A proline in a helical stretch of the target, flanked in sequence by a tyrosine and a short hydrophobic run, marks the site this antibody Fv faces. The target is a Bacteroidota protein of HAD superfamily, subfamily IIIB (acid phosphatase), possibly a single domain of it.

Target sequence: MTISFDLDDTLIPGVKRFNTEPQTFLQKLCGIEKLRLGTIDLIQTLQAQGHTIFIYTTSFRKTRKIWWTFRSYGIKPDKIINQTIHEKILGENRKYYSKYPPAFAIDIHIDDSKGVEMEGNRFNFKTIIIAEDNPNWTEFILNTISA

Starting design: VH: DVQLQESGPSLVKPSQTLSLTCSVTGDSPYTLPWSWIRKFPGNRLEYMGYVALDGGSKYNPSLKSRISITRDTSKNQYYLDLNSVTTEDTATYYCANYALTYWGQGTLVTVSA VL: DIVLTQSPATLSVTPGNSVSLSCRASQSVSNYLHWYQQKSHESPRLLIKYASTRESGIPSRFRGRGRGTRFRLSINSVETEDFGMYFCQQSRRLPYTFGGGTKLEIK

In silico complex, binder last:
Amino acid sequence: MTISFDLDDTLIPGVKRFNTEPQTFLQKLCGIEKLRLGTIDLIQTLQAQGHTIFIYTTSFRKTRKIWWTFRSYGIKPDKIINQTIHEKILGENRKYYSKYPPAFAIDIHIDDSKGVEMEGNRFNFKTIIIAEDNPNWTEFILNTISA
Amino acid sequence: DVQLQESGPSLVKPSQTLSLTCSVTGDSPYTLPWSWIRKFPGNRLEYMGYVALDGGSKYNPSLKSRISITRDTSKNQYYLDLNSVTTEDTATYYCANYALTYWGQGTLVTVSA
Amino acid sequence: DIVLTQSPATLSVTPGNSVSLSCRASQSVSNYLHWYQQKSHESPRLLIKYASTRESGIPSRFRGRGRGTRFRLSINSVETEDFGMYFCQQSRRLPYTFGGGTKLEIK
């Protein structure tokens, strides 16, 4: 299965607050963005189960920055889709979607935004929406994917 | 408005490759990933797979690597190739968008010696 | 694969009467079940998406309900243009699958 994750307010703290993975001194010195607690184990577990893991974000962060951020935590995403790539691949259709996982052969998209869930219902793509205050968000994802 | 049109031969011999084209026209926001579906005699529908905008594809495992769905981004055309056909592949073939809300008119392909 | 079983295989009805069609899934599809109509020599037409939401332009006499493994399509006051085949389709898991269909025919 190809599974994608949003960044801001899903895995990286923005306006939403959640516990984060510990950072090394070097990560702190380099200003590496904080990562939601449980992300490392979740992604490694899903990859060990044979799933392909993408990052799909509406941010304009350079893909090299995103890749470096995850690599510093020991994670290797299989593909990164930022807003620039989204707009290039969708072309003129980009005005109709904030995200469109089927354009990238993504089977399920994990996000924090109910707006993305509403788009999924309208445009028939699958989402898992995780709450800011769910301490068991990784187990929720694992159970939902296996059900 | 979007229009989908299947084209290709209506008769294919056993062991050959069935090749169909789906042409997508119109000024529609729903020109994204395209699916192929077939309807056998006796009204059984089978989802065959789809191709994504980035060239990725997802296939029905029942077609066991006989299938290839590809696209030409410059022509807004989508292609179905089904290898090593038998008479059991006789069906009406439809193209449709990912959500299966827009369907072509269908084309009957008969596999016969 | 998720198997969708439709019943009955054939429904004979006099126009003006109401009918109900059944679709049963071999495992839960949540609300990812959709209903299509296919008339002779036509392509399938989406009627109901997500178990209960009518597609734009579909008359209100078509109603869907259900969740999980059991779903129904109701047609109140059947009209002559309603005769044909009806299919359920699940989009919970690839490969997407269709039911075997219910033929709605004039009595």

Numbering runs sequentially along each chain, not by an antibody scheme. All structures and outcomes come from comparing computed models, not from measurement.

## Heavy-chain P33R

The P33R mutant's predicted affinity falls far below the starting design's. The CDR-H1 proline rests against target Y100 and P102, and with arginine the binder cannot be placed reliably. A long, charged side chain probably fits poorly against these rings.

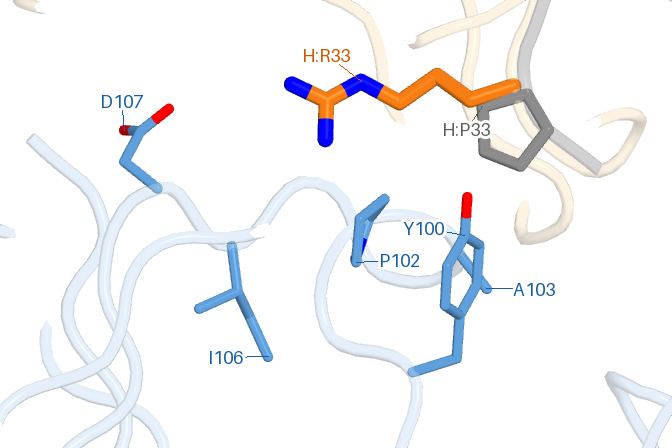
Heavy-chain P33R, with the old side chain gray, the new one orange, and target residues including Y100 and P102 blue. Dashes in these pictures mark polar contacts in a single prediction; the text follows the consensus of the predictions, so the two can differ.

## Heavy-chain D54T

With D54T, the binder is expected to bind about as tightly as the working design, which stays unchanged. This CDR-H2 position loses its salt bridge to target K79 and gains packing against I89, while keeping its F104 contact and main-chain hydrogen bond to A103. Loss and gain may offset each other.

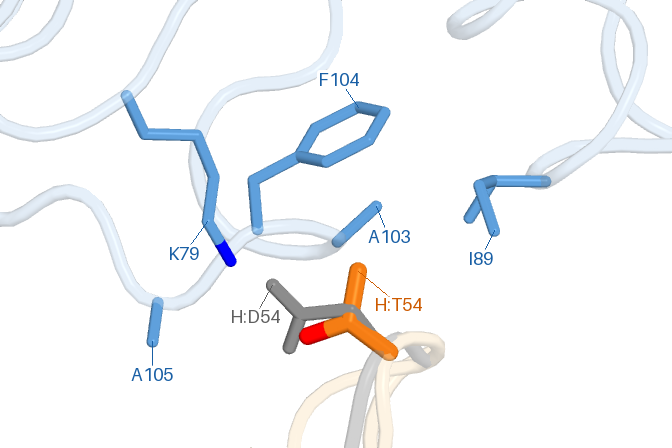
Heavy-chain D54T with target K79, I89, A103 and F104.

## Heavy-chain Y50V

By the model's reckoning, the Y50V mutant is a far weaker binder than the working design. The CDR-H2 tyrosine only grazes target P102 and A105, yet valine leaves no dependable complex. Such light contacts do not explain the loss; the ring may support neighboring loops.

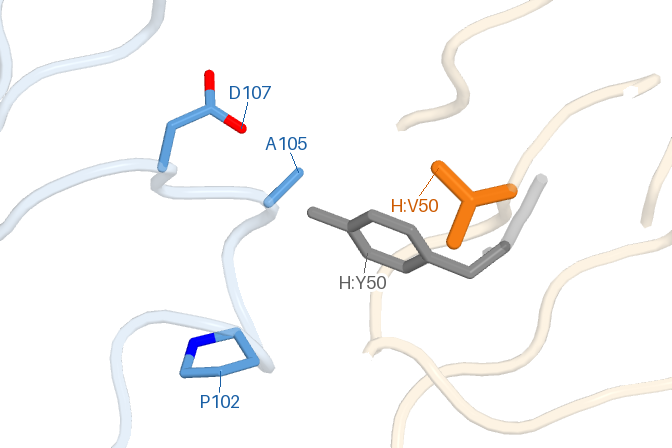
Heavy-chain Y50V with target P102, A105 and D107.

## Heavy-chain P29D, L32N and T101I

Introducing P29D, L32N and T101I lowers predicted affinity. In CDR-H1, P29 lies against target Y96 and makes a backbone hydrogen bond to Y97, while L32 meets target N93. Their polar replacements only skim the surface, and heavy-chain Y30 loses target F123. Position 101 in CDR-H3 brushes target N124 either way. CDR-H1 looks responsible, but no mutation is isolated.

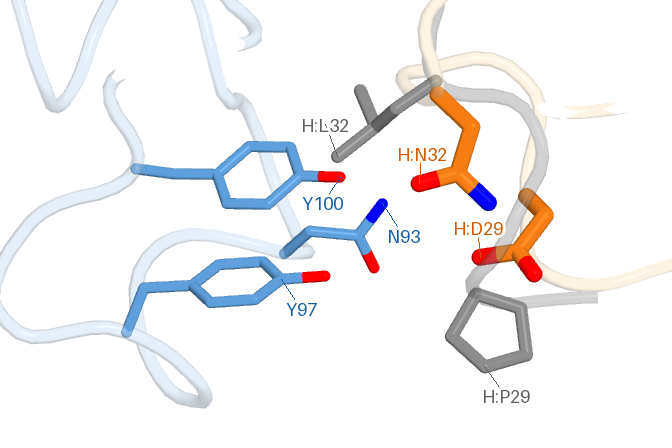
Heavy-chain P29D and L32N near target N93, Y97 and Y100, with the old binder laid onto the new pose.

## Light-chain S91Y

The S91Y mutant's computed affinity increases. This CDR-L3 position keeps its backbone hydrogen bond to target K126, and the new ring reaches target N124, a plausible source of the gain. The mutant becomes the working design.

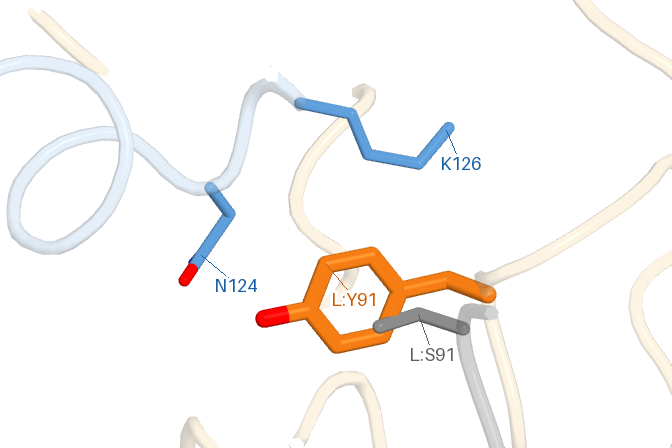
Light-chain S91Y with target N124 and K126.

## Heavy-chain D54T alongside light-chain Y91

On this background, the D54T mutant is predicted to bind much like the working design and is not kept. Here both aspartate and threonine touch target I89 and F104 and bond to the A103 backbone. Only the salt bridge to target K79 disappears, suggesting that it contributes little.

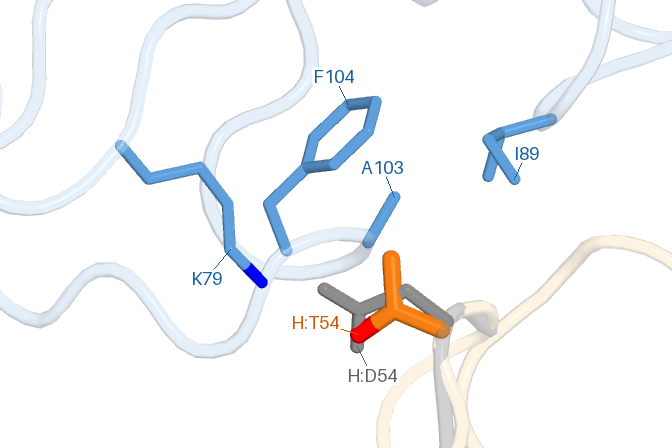
Heavy-chain D54T beside target K79, I89 and F104.

## Heavy-chain T31K, D54T, A99G; light-chain Y50Q

The model rates the mutant combining heavy-chain T31K, D54T and A99G with light-chain Y50Q a stronger binder. In CDR-L2, glutamine preserves the tyrosine's packing against target N121 and adds a hydrogen bond to it, as suits two amides. Heavy-chain K31 now grazes target N93, T54 gives up the salt bridge, and G99 retains only faint contact with target N124.

Elsewhere, heavy-chain D27 and the L32 backbone gain hydrogen bonds to target Y96 and Y100, respectively. Packing is lost between heavy-chain Y50 and target A105, and between light-chain Y91 and target N124. No single mutation can take the credit, and all four carry forward.

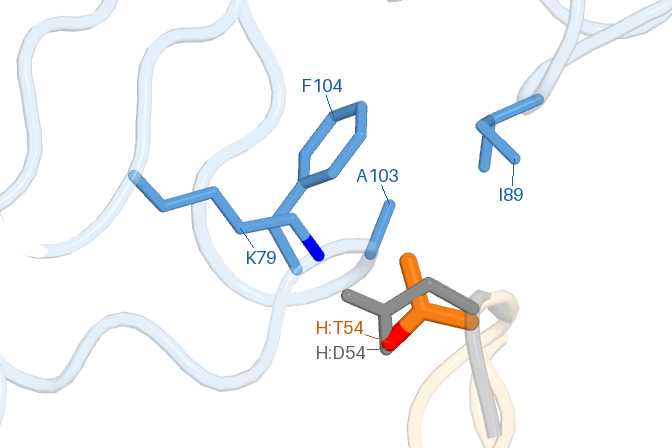
Heavy-chain D54T among target K79, I89, A103 and F104.

## Heavy-chain Y30T

Introducing Y30T lowers modelled affinity. The tyrosine leans on target F123, whereas threonine makes no lasting contact. Heavy-chain P29 also loses target F123 and Y97, and D27 loses target Y96, although the K31 backbone gains a bond to target N93. The large ring may help seat CDR-H1.

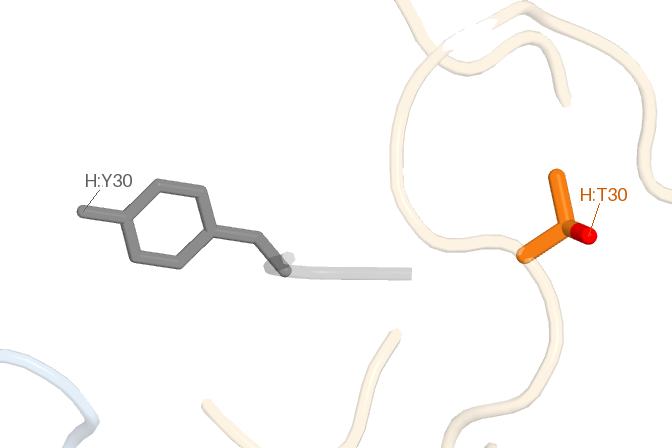
Heavy-chain Y30T, with the old binder laid onto the new pose and no target residue close enough to draw.

## Heavy-chain S57T

The S57T mutant's predicted affinity increases, and the mutation joins the working design. Neither residue at this CDR-H2 position touches the target consistently, so contacts offer no explanation. The branched threonine might steady the loop.

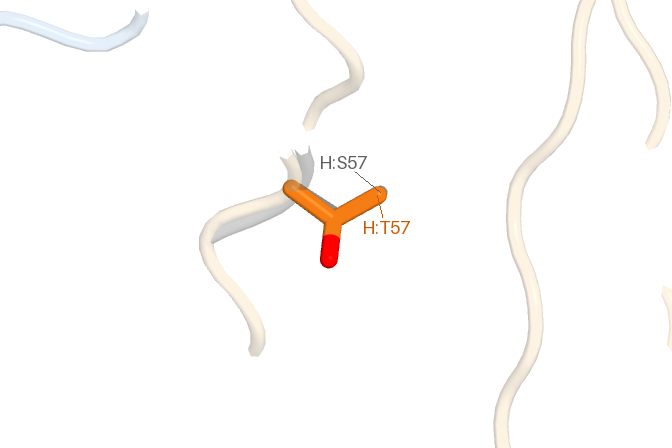
Heavy-chain S57T, with no target residue near enough to show.

## Heavy-chain W34L

With W34L, the binder is expected to hold the target about as well as before, so the working design stands. Neither side chain has a persistent target contact. Nearby, heavy-chain D27 and P29 release target Y96 and Y97 while the K31 backbone bonds to target N93, suggesting that these CDR-H1 contacts are replaceable.

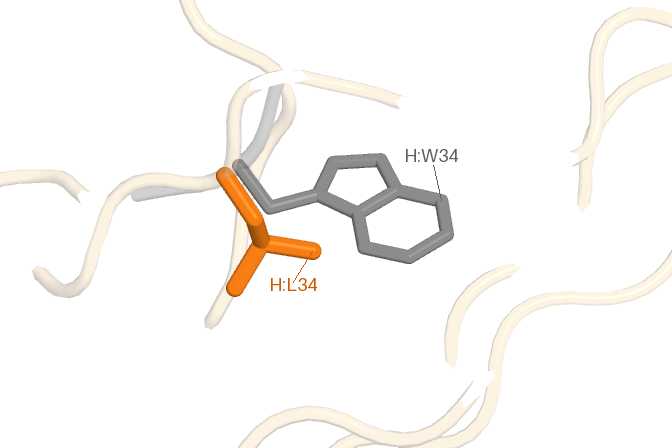
Heavy-chain W34L, with no target residue within drawing range.

## Heavy-chain W34L; light-chain Y91S, L94I

By the model's reckoning, heavy-chain W34L with light-chain Y91S and L94I makes a stronger binder. Contacts at the mutated positions are unchanged: L34 has no steady partner, S91 keeps the backbone bond to target K126, and I94 just reaches target D107.

The differences lie elsewhere. Light-chain Y32 and Q50 gain hydrogen bonds to the target backbone at T127 and G120, respectively, and light-chain K49 settles against target R122. Heavy-chain D27 and P29 again release target Y96 and Y97. A better-seated light chain may explain the gain. All three mutations are kept, returning position 91 to its original serine.

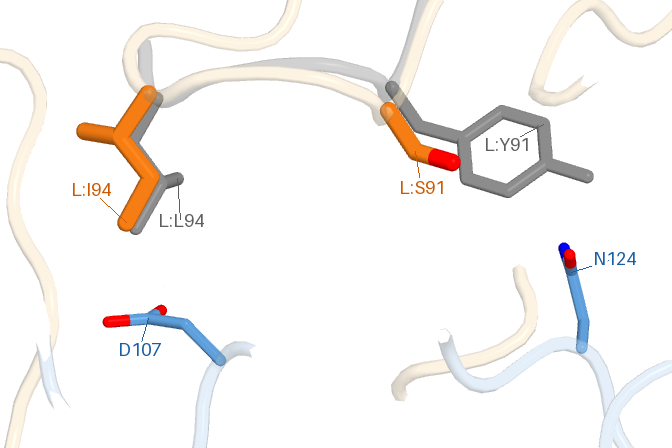
Light-chain Y91S and L94I with target D107 and N124.

## Heavy-chain G99E

Introducing G99E leaves predicted affinity about level, and it is not adopted. Glycine hardly meets target N124, whereas glutamate hydrogen-bonds to target Y100 and lies against F123. Light-chain H34 gains a bond to target N124, but light-chain Q50 and T53 lose theirs to target N121, and T53 its packing too. The changes appear to cancel.

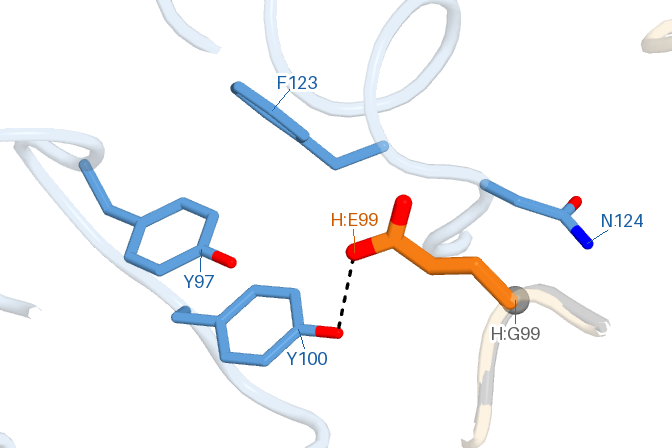
Heavy-chain G99E with target Y100, F123 and N124.

## Heavy-chain P33L, G99S; light-chain R92H, R93N

The computed affinity of the mutant carrying heavy-chain P33L and G99S with light-chain R92H and R93N drops sharply. In CDR-L3, the two arginines hydrogen-bond to the target backbone from T144 to A147; their shorter replacements reach only target K126. Light-chain Y32 loses target K126 and T127, and K49 its bond to target R122.

Heavy-chain L33 adds target A103 to the proline's contacts, S99 still only brushes target N124, and Y50 and Y98 gain bonds to the target backbone. The lost light-chain grip is a plausible cause, though a cost from P33L cannot be excluded.

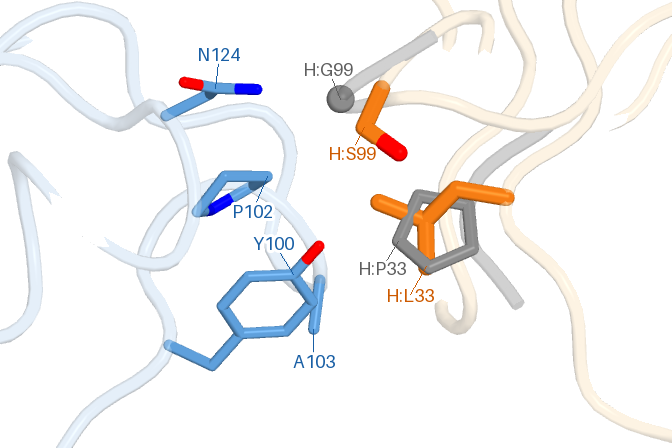
Heavy-chain P33L and G99S with target Y100, P102, A103 and N124.

## Heavy-chain Y98R; light-chain Y32H, Y96E

With heavy-chain Y98R and light-chain Y32H and Y96E, the binder is predicted to bind far more loosely. R98 still meets target P102. H32 in CDR-L1 stays against target K126 but lacks the tyrosine's bond to the T127 backbone, and E96 loses a marginal contact with target K126. The heavy-chain G99 backbone gains a bond to target N124, while CDR-L2 loses its bonds to target G120 and N121. Removing these tyrosines together may unsettle the light chain's polar network.

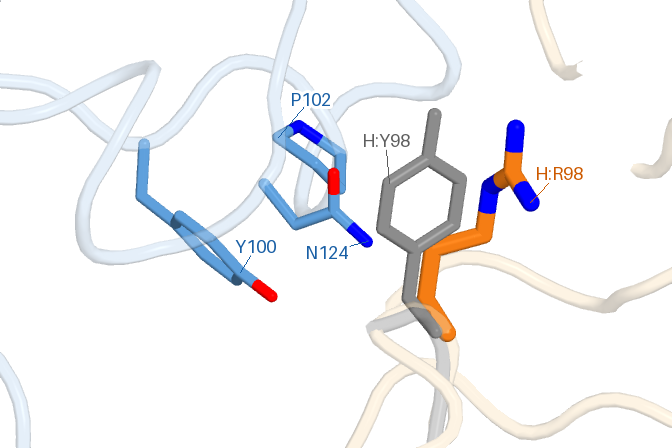
Heavy-chain Y98R with target Y100, P102 and N124.

## Heavy-chain Y30T; light-chain Q50Y, R92N

The model judges heavy-chain Y30T with light-chain Q50Y and R92N a much weaker binder. T30 loses only a glancing contact with target N93. Light-chain Y50 adds contacts to target N124 and F125 but forfeits the hydrogen bond to N121. Light-chain N92 trades the bond to target T144 for another to K126. Light-chain Y32, K49 and T53 also lose interactions with target T127, R122 and N121, respectively. The new contacts apparently cannot replace that network.

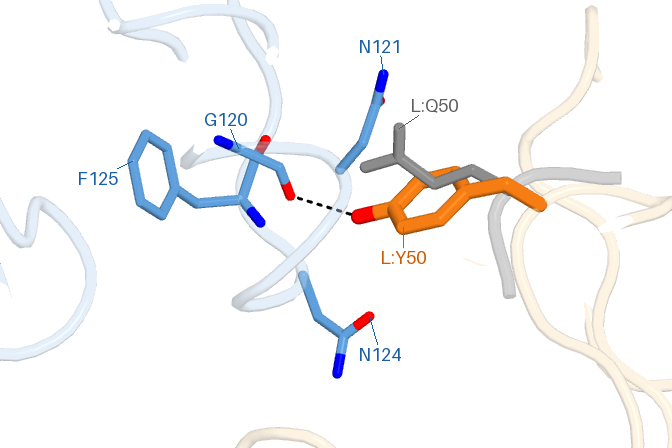
Light-chain Q50Y with target G120, N121, N124 and F125.

## Heavy-chain L53F, K58L; light-chain Y32F, S91T

Introducing heavy-chain L53F and K58L with light-chain Y32F and S91T greatly lowers predicted affinity and leaves no trustworthy pose. L53 normally nestles against target I89, L90 and A103, where phenylalanine may be too bulky. K58 bonds to target T2, lies along A105 and forms a salt bridge with D107; leucine can make neither polar interaction. F32 lacks the hydroxyl for target T127, and T91 adds a branch beside the backbone bond to target K126. Any of these could contribute.

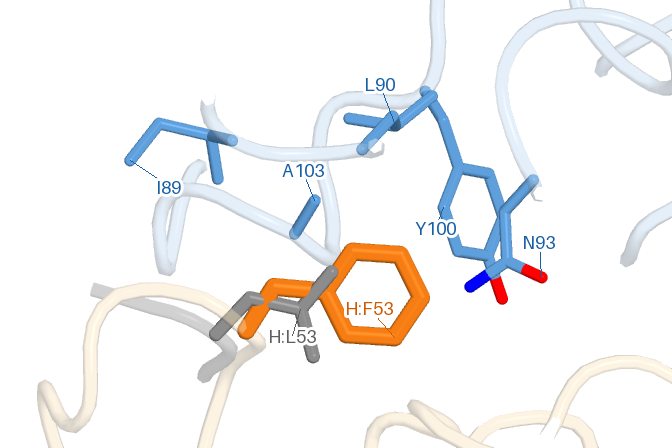
Heavy-chain L53F with target I89, L90 and A103.

## The resulting design

The best design overall carries heavy-chain T31K, W34L, D54T, S57T and A99G with light-chain Y50Q and L94I. It is predicted to bind far better than the start, with a confidently modelled interface.

Final design: VH: DVQLQESGPSLVKPSQTLSLTCSVTGDSPYKLPLSWIRKFPGNRLEYMGYVALTGGTKYNPSLKSRISITRDTSKNQYYLDLNSVTTEDTATYYCANYGLTYWGQGTLVTVSA VL: DIVLTQSPATLSVTPGNSVSLSCRASQSVSNYLHWYQQKSHESPRLLIKQASTRESGIPSRFRGRGRGTRFRLSINSVETEDFGMYFCQQSRRIPYTFGGGTKLEIK

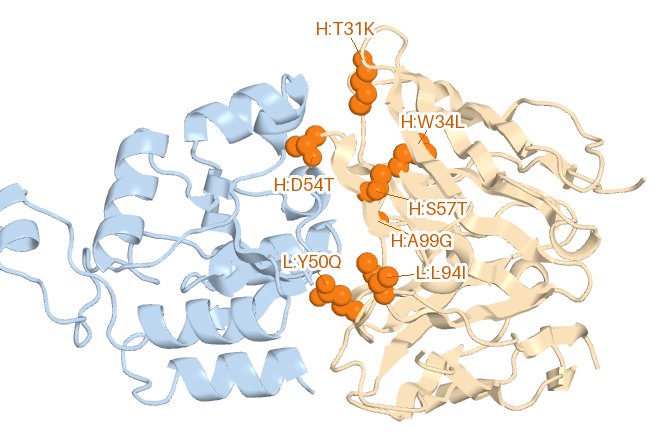
The whole final complex, with the target pale blue, the binder pale orange and side chains that differ from the start as orange spheres.

## What this target wants

On the heavy chain, the predictions favor compact P33 and aromatic Y98 against target P102, with small A52 and aliphatic L53 on the hydrophobic patch of target I89, L90 and A103 to A105. Positively charged heavy-chain K58 complements target D107. Heavy-chain position 54 accepts aspartate or threonine, both bonding through the backbone, and position 57 prefers threonine to serine.

On the light chain, they favor hydrogen-bonding side chains: Y32 for the target's T127 backbone, Q50 and T53 for target N121, and long arginines at 92 and 93 for the target's C-terminal backbone. These preferences, like those at heavy-chain 52, 53, 58 and 98, rest on modelled contacts or combined mutations rather than isolated tests.

The predictions argue against arginine at heavy-chain 33, shrinking heavy-chain Y30 or Y50 even where their contacts look slight, and trading the light chain's hydrogen-bond network for new local contacts.